# Designing a minibinder against a DUF1905 protein

The target is a DUF1905 domain-containing protein from a Chloroflexota bacterium. Its binding site combines strand residues, including N86, M88 and P89, with loops carrying F45, K46, L53, K70 and Q71.

Target sequence: MSPSPPHRRDLSQLGPSAAVLRFSIGDYFIGVAGPRTFRGKVRYFKPETASGLAVIDIPAAVTKELGGLKQLKVKGVINGVEFTSNTMPAGGGILAVSVSKKLLDAAKLSVGDRADVEIERL

Starting 94-residue minibinder: MTKKEFKKKFKKFARKKLNMSEEKAEELAEQAFNILDEFDPDDKEYINDYVDAVKELVKEYLKEEGYEEILGVEELEFEEDDVSFLYEYLKEKQ

Backbone model:
């Protein structure tokens, strides 16, 4: 049975077995929400080469929630396969996450395919 | 080359050539190392892609420092002598 997720406006969970531990007077600090999900296309990092490092672009909203346009260590799930990796700036105000050939093979993906991605910052 | 030696070289580059503060140079060096440390020696065709990813990271840091007003950061070219140590590190992982 999953615990109820904390919510910014759900003050009724304060006190009894609530999972929200970051309330304070004056300032409300909301901890990092759980993993973010999106669909993304596997592409070469340098599209003109048609070879090399593969990445998946992280949508702008998710990029913002991860903490901006920097390298971050991340973990997640791609098409049901668990992974850890790094993000990097991809231009256009977004991050991309690198996806190794071993990860693509395990997830049964090729460059050009779309994948279901779940990601969170480590 | 060790992580510590790599970061010293990277910080020297960031401070002397990019005019970054010590704090930003340290952060940039750590992040650059983390990118390159993922390099898979079995796929040596990826070397240029990893170097290019580090260059993109540098461009994002330069935008934060306000350099985009002076020169188009996306058009920034890096001198080979300034980034040759990145290639040295990646080749040593083979």
């Amino acid at each position: 049975m999953s615990p109820s997720p904390p919510h910014r406006r759900d003050l009724s969970q304060l006190g009894p077995s609530a999972a929200v531990l970051r309330f304070s007077i004056g300032d409300y600090f909301i901890g990092v929400a759980g993993p973010r999900t999106f669909r993304g296309k596997v592409r070469y990092f340098k599209p003109e080469t048609a070879s090399g490092l593969a990445v998946i672009d992280i949508p702008a909203a998710v990029t913002k929630e991860l903490g901006g346009l920097k390298q971050l260590k991340v973990k997640g799930v791609i098409n049901g396969v668990e992974f850890t990796s790094n993000t990097m700036p991809a231009g256009g105000g977004i991050l991309a996450v690198s996806v190794s050939k071993k990860l693509l093979d395990a997830a049964k993906l090729s460059v050009g395919d779309r994948a279901d991605v779940e990601i969170e910052r480590l | 080359m060790t992580k510590k030696e790599f970061k010293k070289k990277f910080k020297k580059f960031a401070r002397k050539k990019l005019n970054m503060s010590e704090e930003k140079a340290e952060e940039l060096a750590e992040q650059a190392f983390n990118i390159l440390d993922e390099f898979d020696p079995d796929d040596k065709e990826y070397i240029n892609d990893y170097v290019d990813a580090v260059k993109e990271l540098v461009k994002e840091y330069l935008k934060e420092e306000g350099y985009e007003e002076i020169l188009g950061v996306e058009e920034l070219e890096f001198e080979e002598d300034d980034v040759s140590f990145l290639y040295e590190y990646l080749k040593e992982k083979q």

All structures and changes in binding here are predicted, not measured. Each mutant is built from and compared with the parent, the best design so far. Residues belong to the binder unless labelled as the target's.

## F39P, K44R and A53V

Loop residues F39 and K44 make no lasting target contact, while A53 in helix 3 rests on target F45. Suppose someone claims this mutant is a better predicted binder. Do you agree?

Result: Agree, predicted binding improves, and this becomes the parent. V53 touches target F45 and M88, and D49 gains a salt bridge to target K46. Valine may suit this hydrophobic patch, but the replacements share the credit.

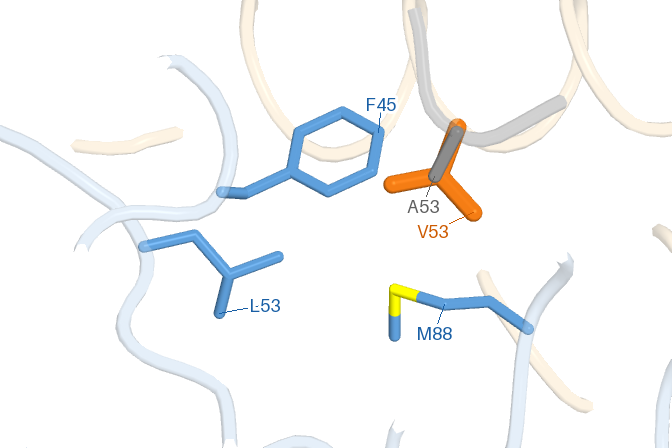
A53V beside target F45, L53 and M88, with the old side chain gray, the new one orange and target residues blue. The close-ups each come from a single predicted structure, whose polar contacts are dashed; only those that persist from model to model count as bonds in the text.

## Q31L, D49W and E60K

Q31 in helix 2 hydrogen-bonds to target Q71. In helix 3, D49 binds target K46 and the L53 backbone, and E60 touches target P89. What verdict would you expect?

Result: Unfavorable; predicted binding falls sharply, and no reliable pose emerges. Losing the polar bonds of Q31 and D49 may contribute.

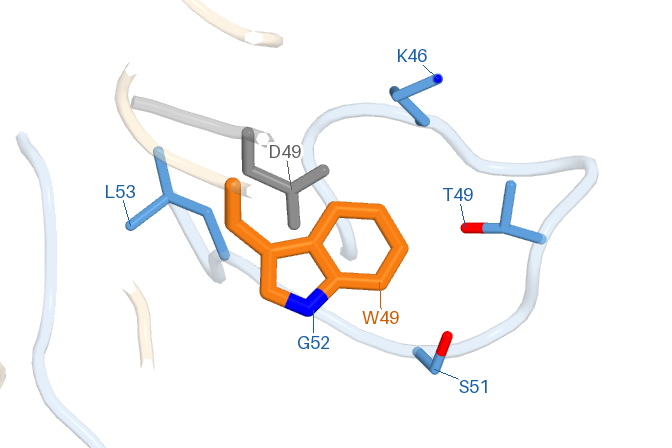
D49W near target K46, G52 and L53.

## N34Q, Y46Q and D49T

N34 in helix 2 hydrogen-bonds to target Q71 and N86, loop residue Y46 covers target G52, and D49 holds target K46 and L53. Does predicted affinity stay intact?

Result: No, it drops steeply, and the placement becomes uncertain. Staying polar is apparently insufficient, perhaps because these contacts need particular shapes or charges.

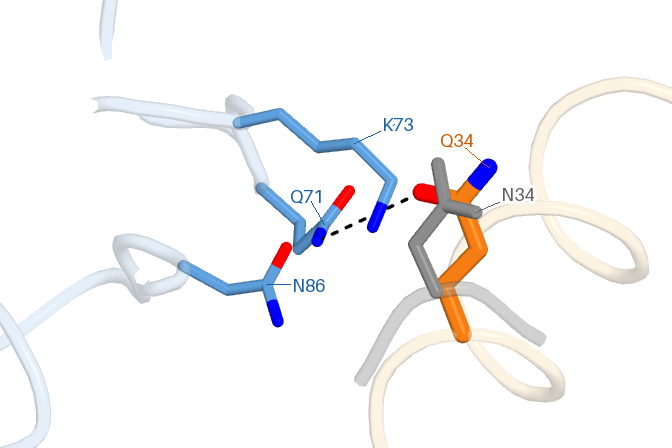
N34Q near target Q71, K73 and N86.

## E27W, Y46M and E64W

E27 in helix 2 has no stable partner, Y46 lies against target G52, and E64 in helix 3 pairs with target K70. Would you agree that this should bind better?

Result: Disagree; predicted binding is far worse, with no dependable pose. Giving up a salt bridge and a flat ring against glycine could both matter.

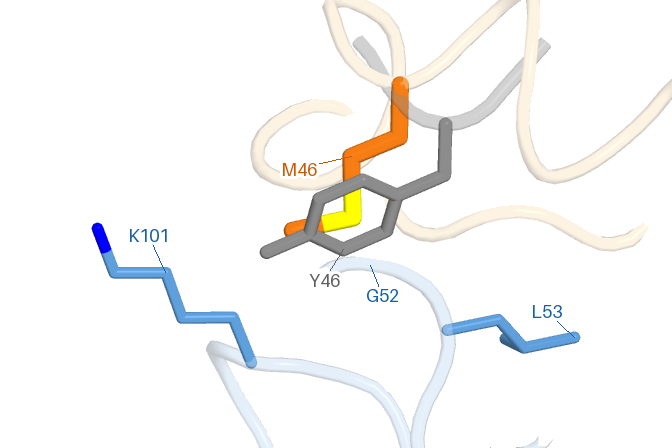
Y46M near target G52, L53 and K101.

## N34R, E38I and D49Y

N34 bonds to target Q71 and N86, E38 in helix 2 grazes target N86, and D49 binds target K46 and L53. How would you judge these replacements?

Result: Unfavorably; computed binding plunges, and the complex is poorly defined. Larger side chains at 34 and 49 may disrupt short polar contacts.

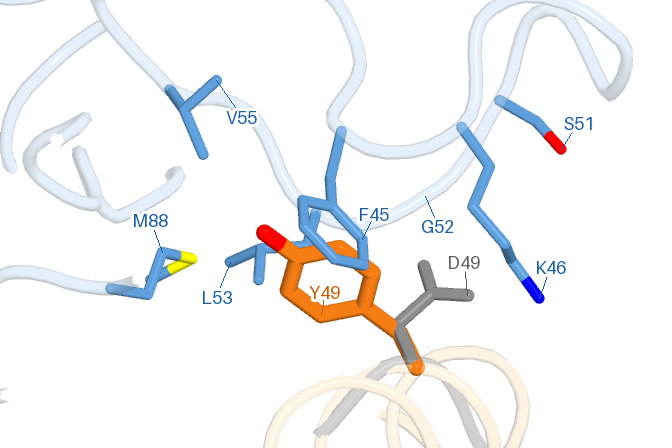
D49Y overlaid on the parent's pose, near target F45, K46 and L53.

## K24D, E38S and E56V

K24 in helix 2 and E56 in helix 3 lack steady contacts, and E38 only brushes target N86. Is modelled affinity unchanged?

Result: No, it rises greatly, making this the parent. The pose shifts: V56 meets target F45, P89 and A90, while S38 touches target Q71 and bonds through its backbone to target N86. E60 reaches target G91 and G93. Valine plausibly suits that nonpolar surface and serine may allow a closer approach, though neither is tested alone.

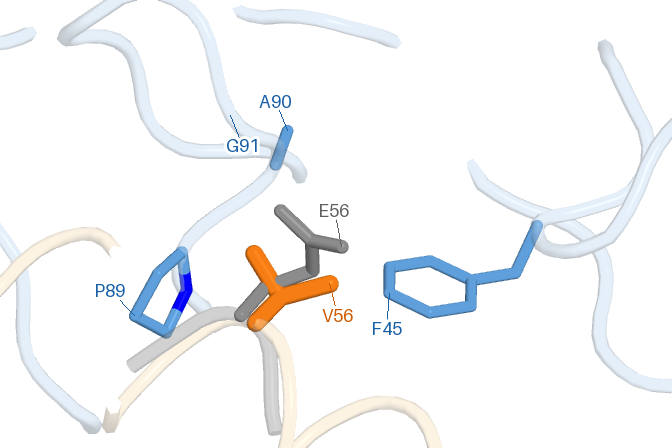
E56V near target F45, P89 and A90, with the old binder overlaid on the new pose.

## E23Y, D42L and E65Q

E23 in helix 2 and E65 in helix 3 have no regular partners, while loop residue D42 forms a salt bridge with target K102. Would you accept a claim of better predicted binding?

Result: Reject it; the prediction is much worse. The binder adopts a different pose, with L42 against target A90. The lost charge pair may have helped orient it.

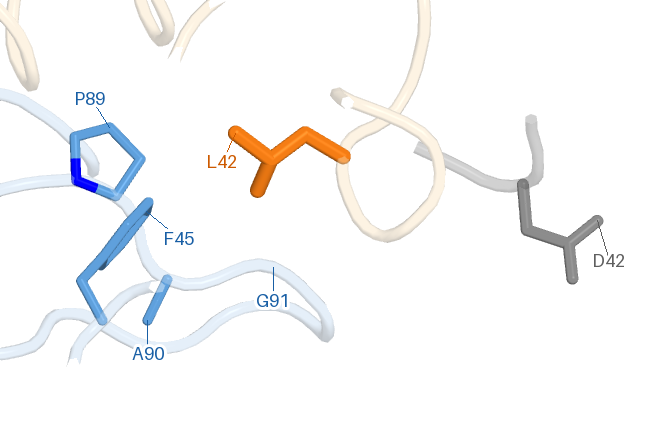
D42L near target F45, P89 and A90, with the old binder overlaid on the new pose.

## E23K, D24T and S38W

E23 and D24 make no persistent contact, whereas S38 nestles against target Q71 and N86. What is your verdict?

Result: Unfavorable; predicted binding declines heavily. W38 keeps neither contact, suggesting that its large ring fits this polar spot poorly.

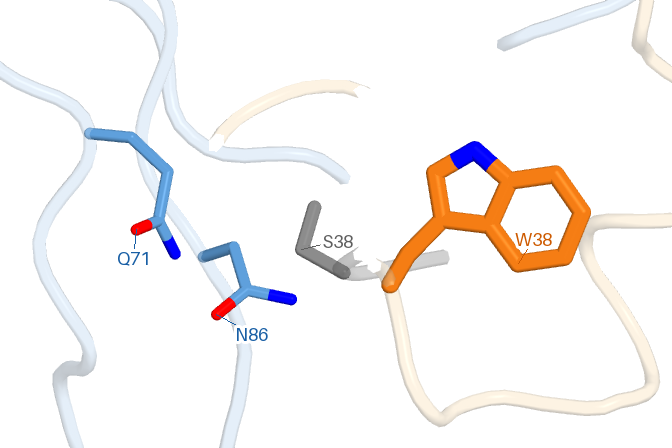
S38W near target Q71 and N86.

## D24Q, N34Y and Y46T

D24 has no steady partner, N34 touches target Q71, and Y46 lies on target G52 and L53. Does the mutant preserve predicted affinity?

Result: No, it falls a long way. Y34 and T46 keep those contacts, but S38 loses its backbone bond to target N86, which Y34 now makes. D42 also stops packing against target K102. The tyrosine may displace its neighbors.

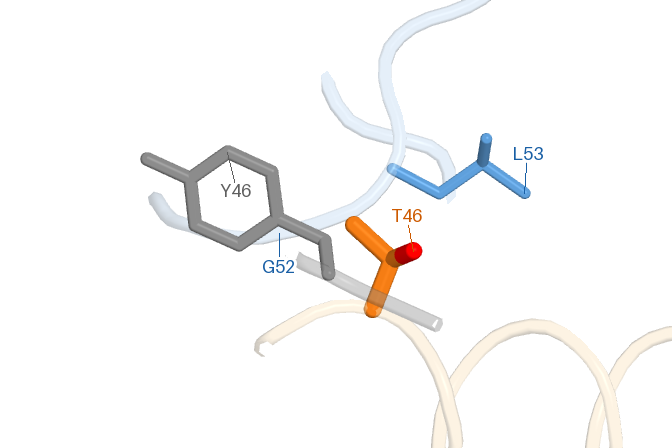
Y46T beside target G52 and L53.

## S38Y, D52W and L57Y

S38 contacts target Q71 and N86. In helix 3, D52 pairs with target K46 and L57 touches target P89. Is it fair to expect a better binder?

Result: No, modelled binding is far weaker. W52 spreads over target F45, K46 and P47, Y57 stays on target P89, and Y38 only skims its partners. Extra aromatic packing apparently cannot offset the lost salt bridge and backbone bond.

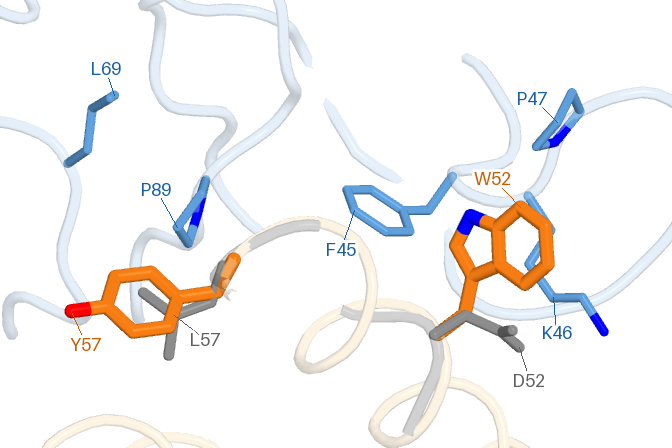
D52W and L57Y near target F45, K46, P47 and P89.

## E23K, D43E and V53A

E23 lacks stable contacts, loop residue D43 grazes target L53 and S98 to S100, and V53 touches target F45 and M88. How would you rate this mutant?

Result: Neutral; predicted binding is about level, and the parent stays. A53 retains both contacts, and E43 hydrogen-bonds to target S98, while D49 loses its salt bridge. Valine seems dispensable at 53, unless the changes offset one another.

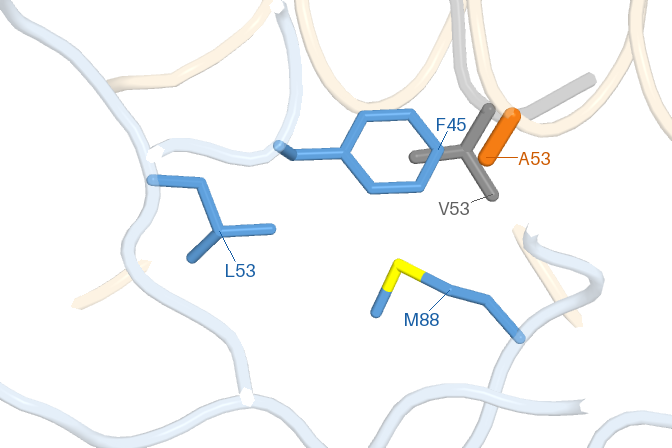
V53A beside target F45, L53 and M88.

## E65R

This replacement reverses a charge in helix 3, where E65 has no lasting target contact. Does computed affinity hold steady?

Result: No, it increases, and this becomes the parent. R65 finds no steady partner either, while D49 loses its salt bridge and V56 leaves target F45. The contacts do not explain the gain.

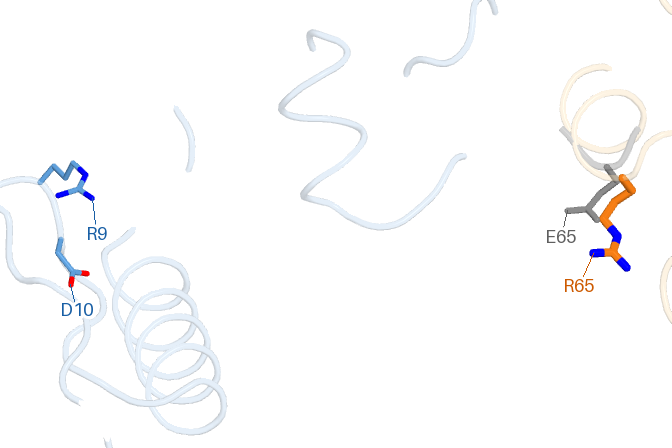
E65R with target R9 and D10.

## I35Q, S38Y and D42Y

I35 in helix 2 brushes target Q71 and P89, S38 contacts target Q71 and N86, and D42 touches target K102. Would you back a prediction of tighter binding?

Result: The model says otherwise; binding is far worse. Q35 reaches target Q71 and M88, but Y38 loses the backbone bond and Y42 disengages. Bulky rings may suit neither position.

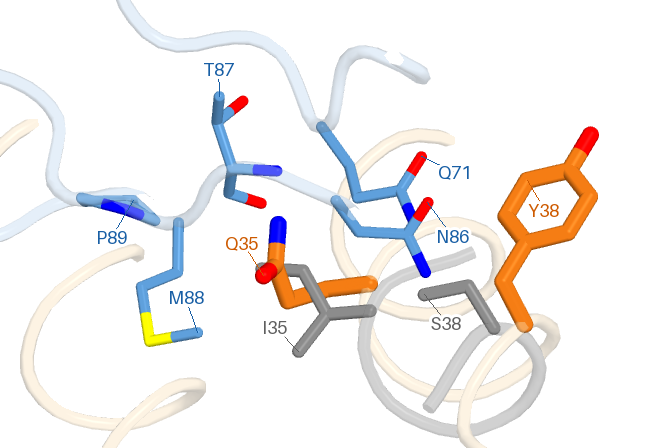
I35Q and S38Y near target Q71, N86 and M88.

## Y50F, L57R and E60R

Along helix 3, Y50 touches target L53, L57 touches target P89, and E60 hydrogen-bonds to the target G93 backbone. Which way should the verdict go?

Result: Against; predicted binding drops sharply, without a trustworthy pose. Arginine probably suits the proline surface poorly, and it cannot accept a hydrogen bond as glutamate does.

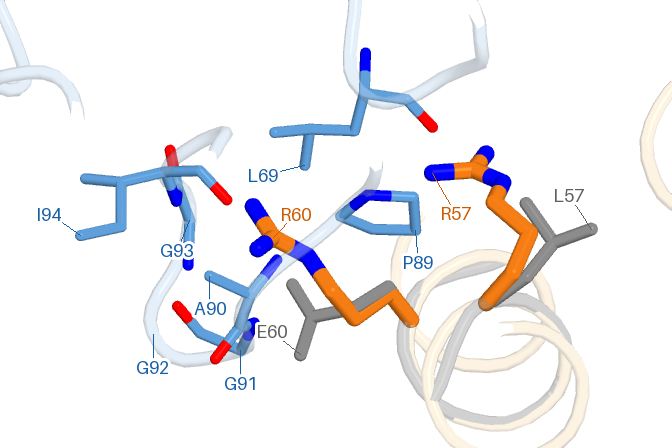
E60R and L57R overlaid on the parent's pose, near target L69, P89 and G93.

## N34T, S38Q and D49R

N34 and S38 lean on target Q71, S38 also bonds to target N86, and D49 bonds to the target L53 backbone. Is predicted affinity maintained?

Result: No, it is greatly reduced, and the pose is unresolved. R49 removes a hydrogen-bond acceptor and may repel target K46.

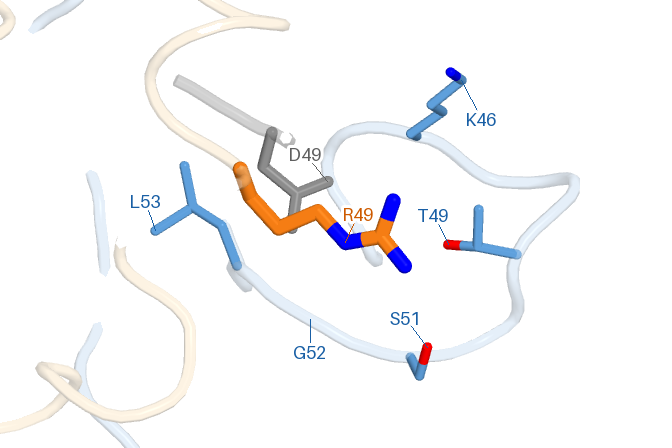
D49R near target K46, G52 and L53.

## Q31F, D43H and Y50L

Q31 rests on target K70, while D43 and Y50 both touch target L53. Do you agree that this should beat the parent?

Result: Disagree; computed binding is much worse, with no convincing placement. The packing around target L53 may be disturbed, though the cause is uncertain.

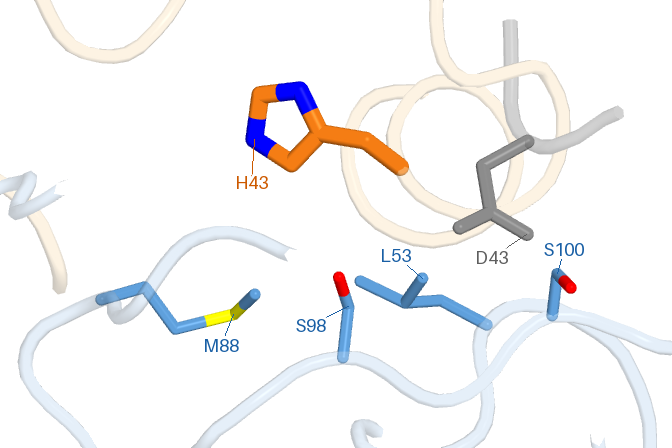
D43H overlaid on the parent's pose, near target L53, S98 and S100.

## S38D

S38 touches target Q71 and bonds through its backbone to target N86. What verdict does aspartate earn here?

Result: Neutral; predicted binding is essentially flat, so the parent stays. D38 makes backbone hydrogen bonds with target Q71, K73 and N86, plus a salt bridge to target K73. The cost of taking a charge out of water may cancel those gains.

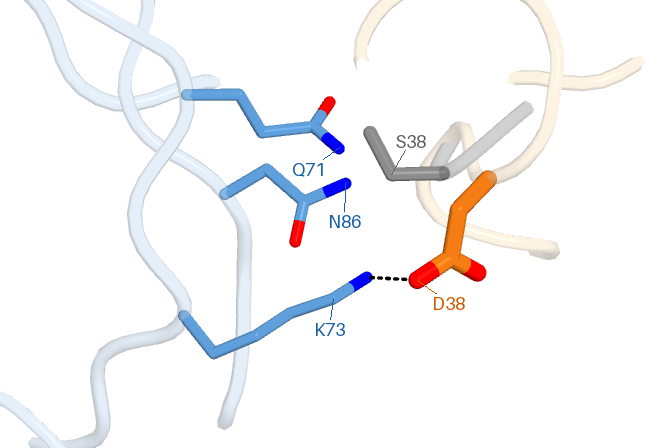
S38D beside target Q71, K73 and N86.

## I35H, S38N and E64H

I35 skims target Q71 and P89, S38 holds target Q71 and N86, and E64 now lacks a steady partner. Does modelled affinity come through intact?

Result: No, it falls steeply. H35 packs against target Q71, M88 and P89, but N38 loses the backbone bond and N34 stops touching target Q71. Histidine may wedge helix 2 out of position.

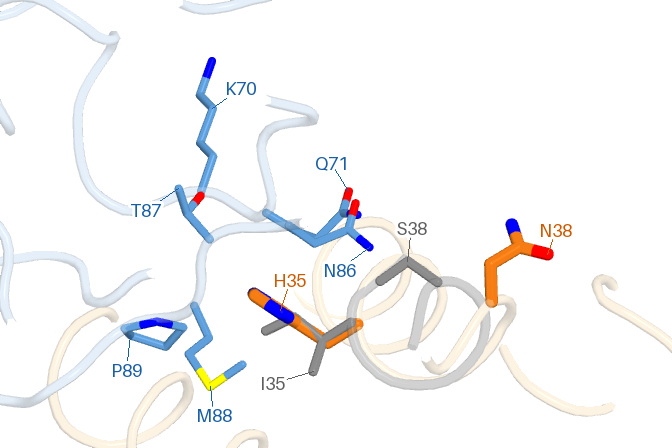
I35H and S38N near target Q71, N86, M88 and P89.

## Q31P, I35M and D43E

Q31 touches target K70, I35 grazes target Q71 and P89, and D43 touches target L53. Would you endorse this as a better predicted binder?

Result: No, it is predicted to be far worse. M35 packs against target Q71, M88 and P89, but P31 disengages, E43 only brushes target S98, and S38 loses its backbone bond. Proline may distort helix 2.

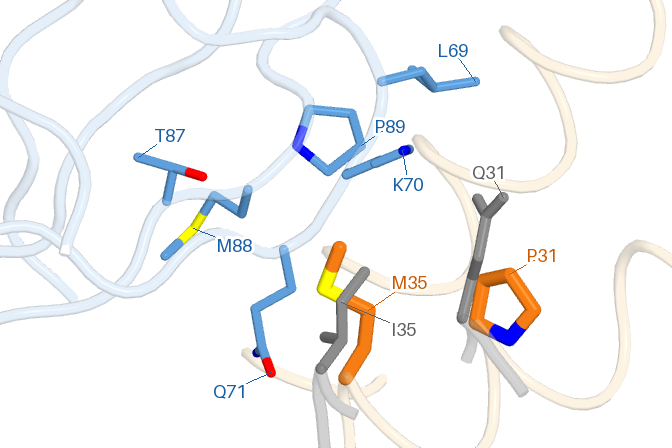
I35M and Q31P near target K70, Q71, M88 and P89.

## What the target wants

The best design carries K24D, E38S, F39P, K44R, A53V, E56V and E65R. It is predicted to bind far better than the starting design, with a confidently modelled interface.

Final sequence: MTKKEFKKKFKKFARKKLNMSEEDAEELAEQAFNILDSPDPDDREYINDYVDVVKVLVKEYLKERGYEEILGVEELEFEEDDVSFLYEYLKEKQ

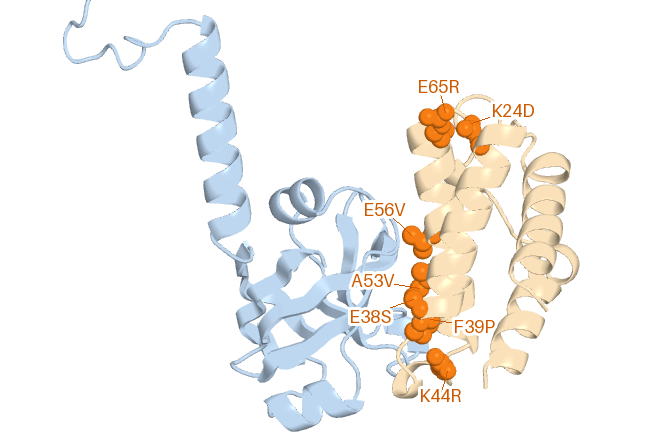
The final complex, with the target pale blue, the binder pale orange and side chains that differ from the start as orange spheres.

The predictions favor compact nonpolar side chains on helix 3: valine or alanine at 53 against target F45 and M88, and V56 and L57 against target P89. Y46 and Y50 cover target L53. Acidic residues surround this core, with D42 at target K102, D49 at the target L53 backbone, D52 at target K46 and E60 at the target G93 backbone. On helix 2, they favor Q31 and N34 against target K70 and Q71, and serine or aspartate at 38, keeping the backbone bond to target N86. They also favor R65, for unclear reasons.

The predictions argue against bulky residues at 38, replacing D49, reversing the charge at 60, and trading polar bonds for extra packing. These warnings come from combined replacements, so the blame on any one position remains an inference.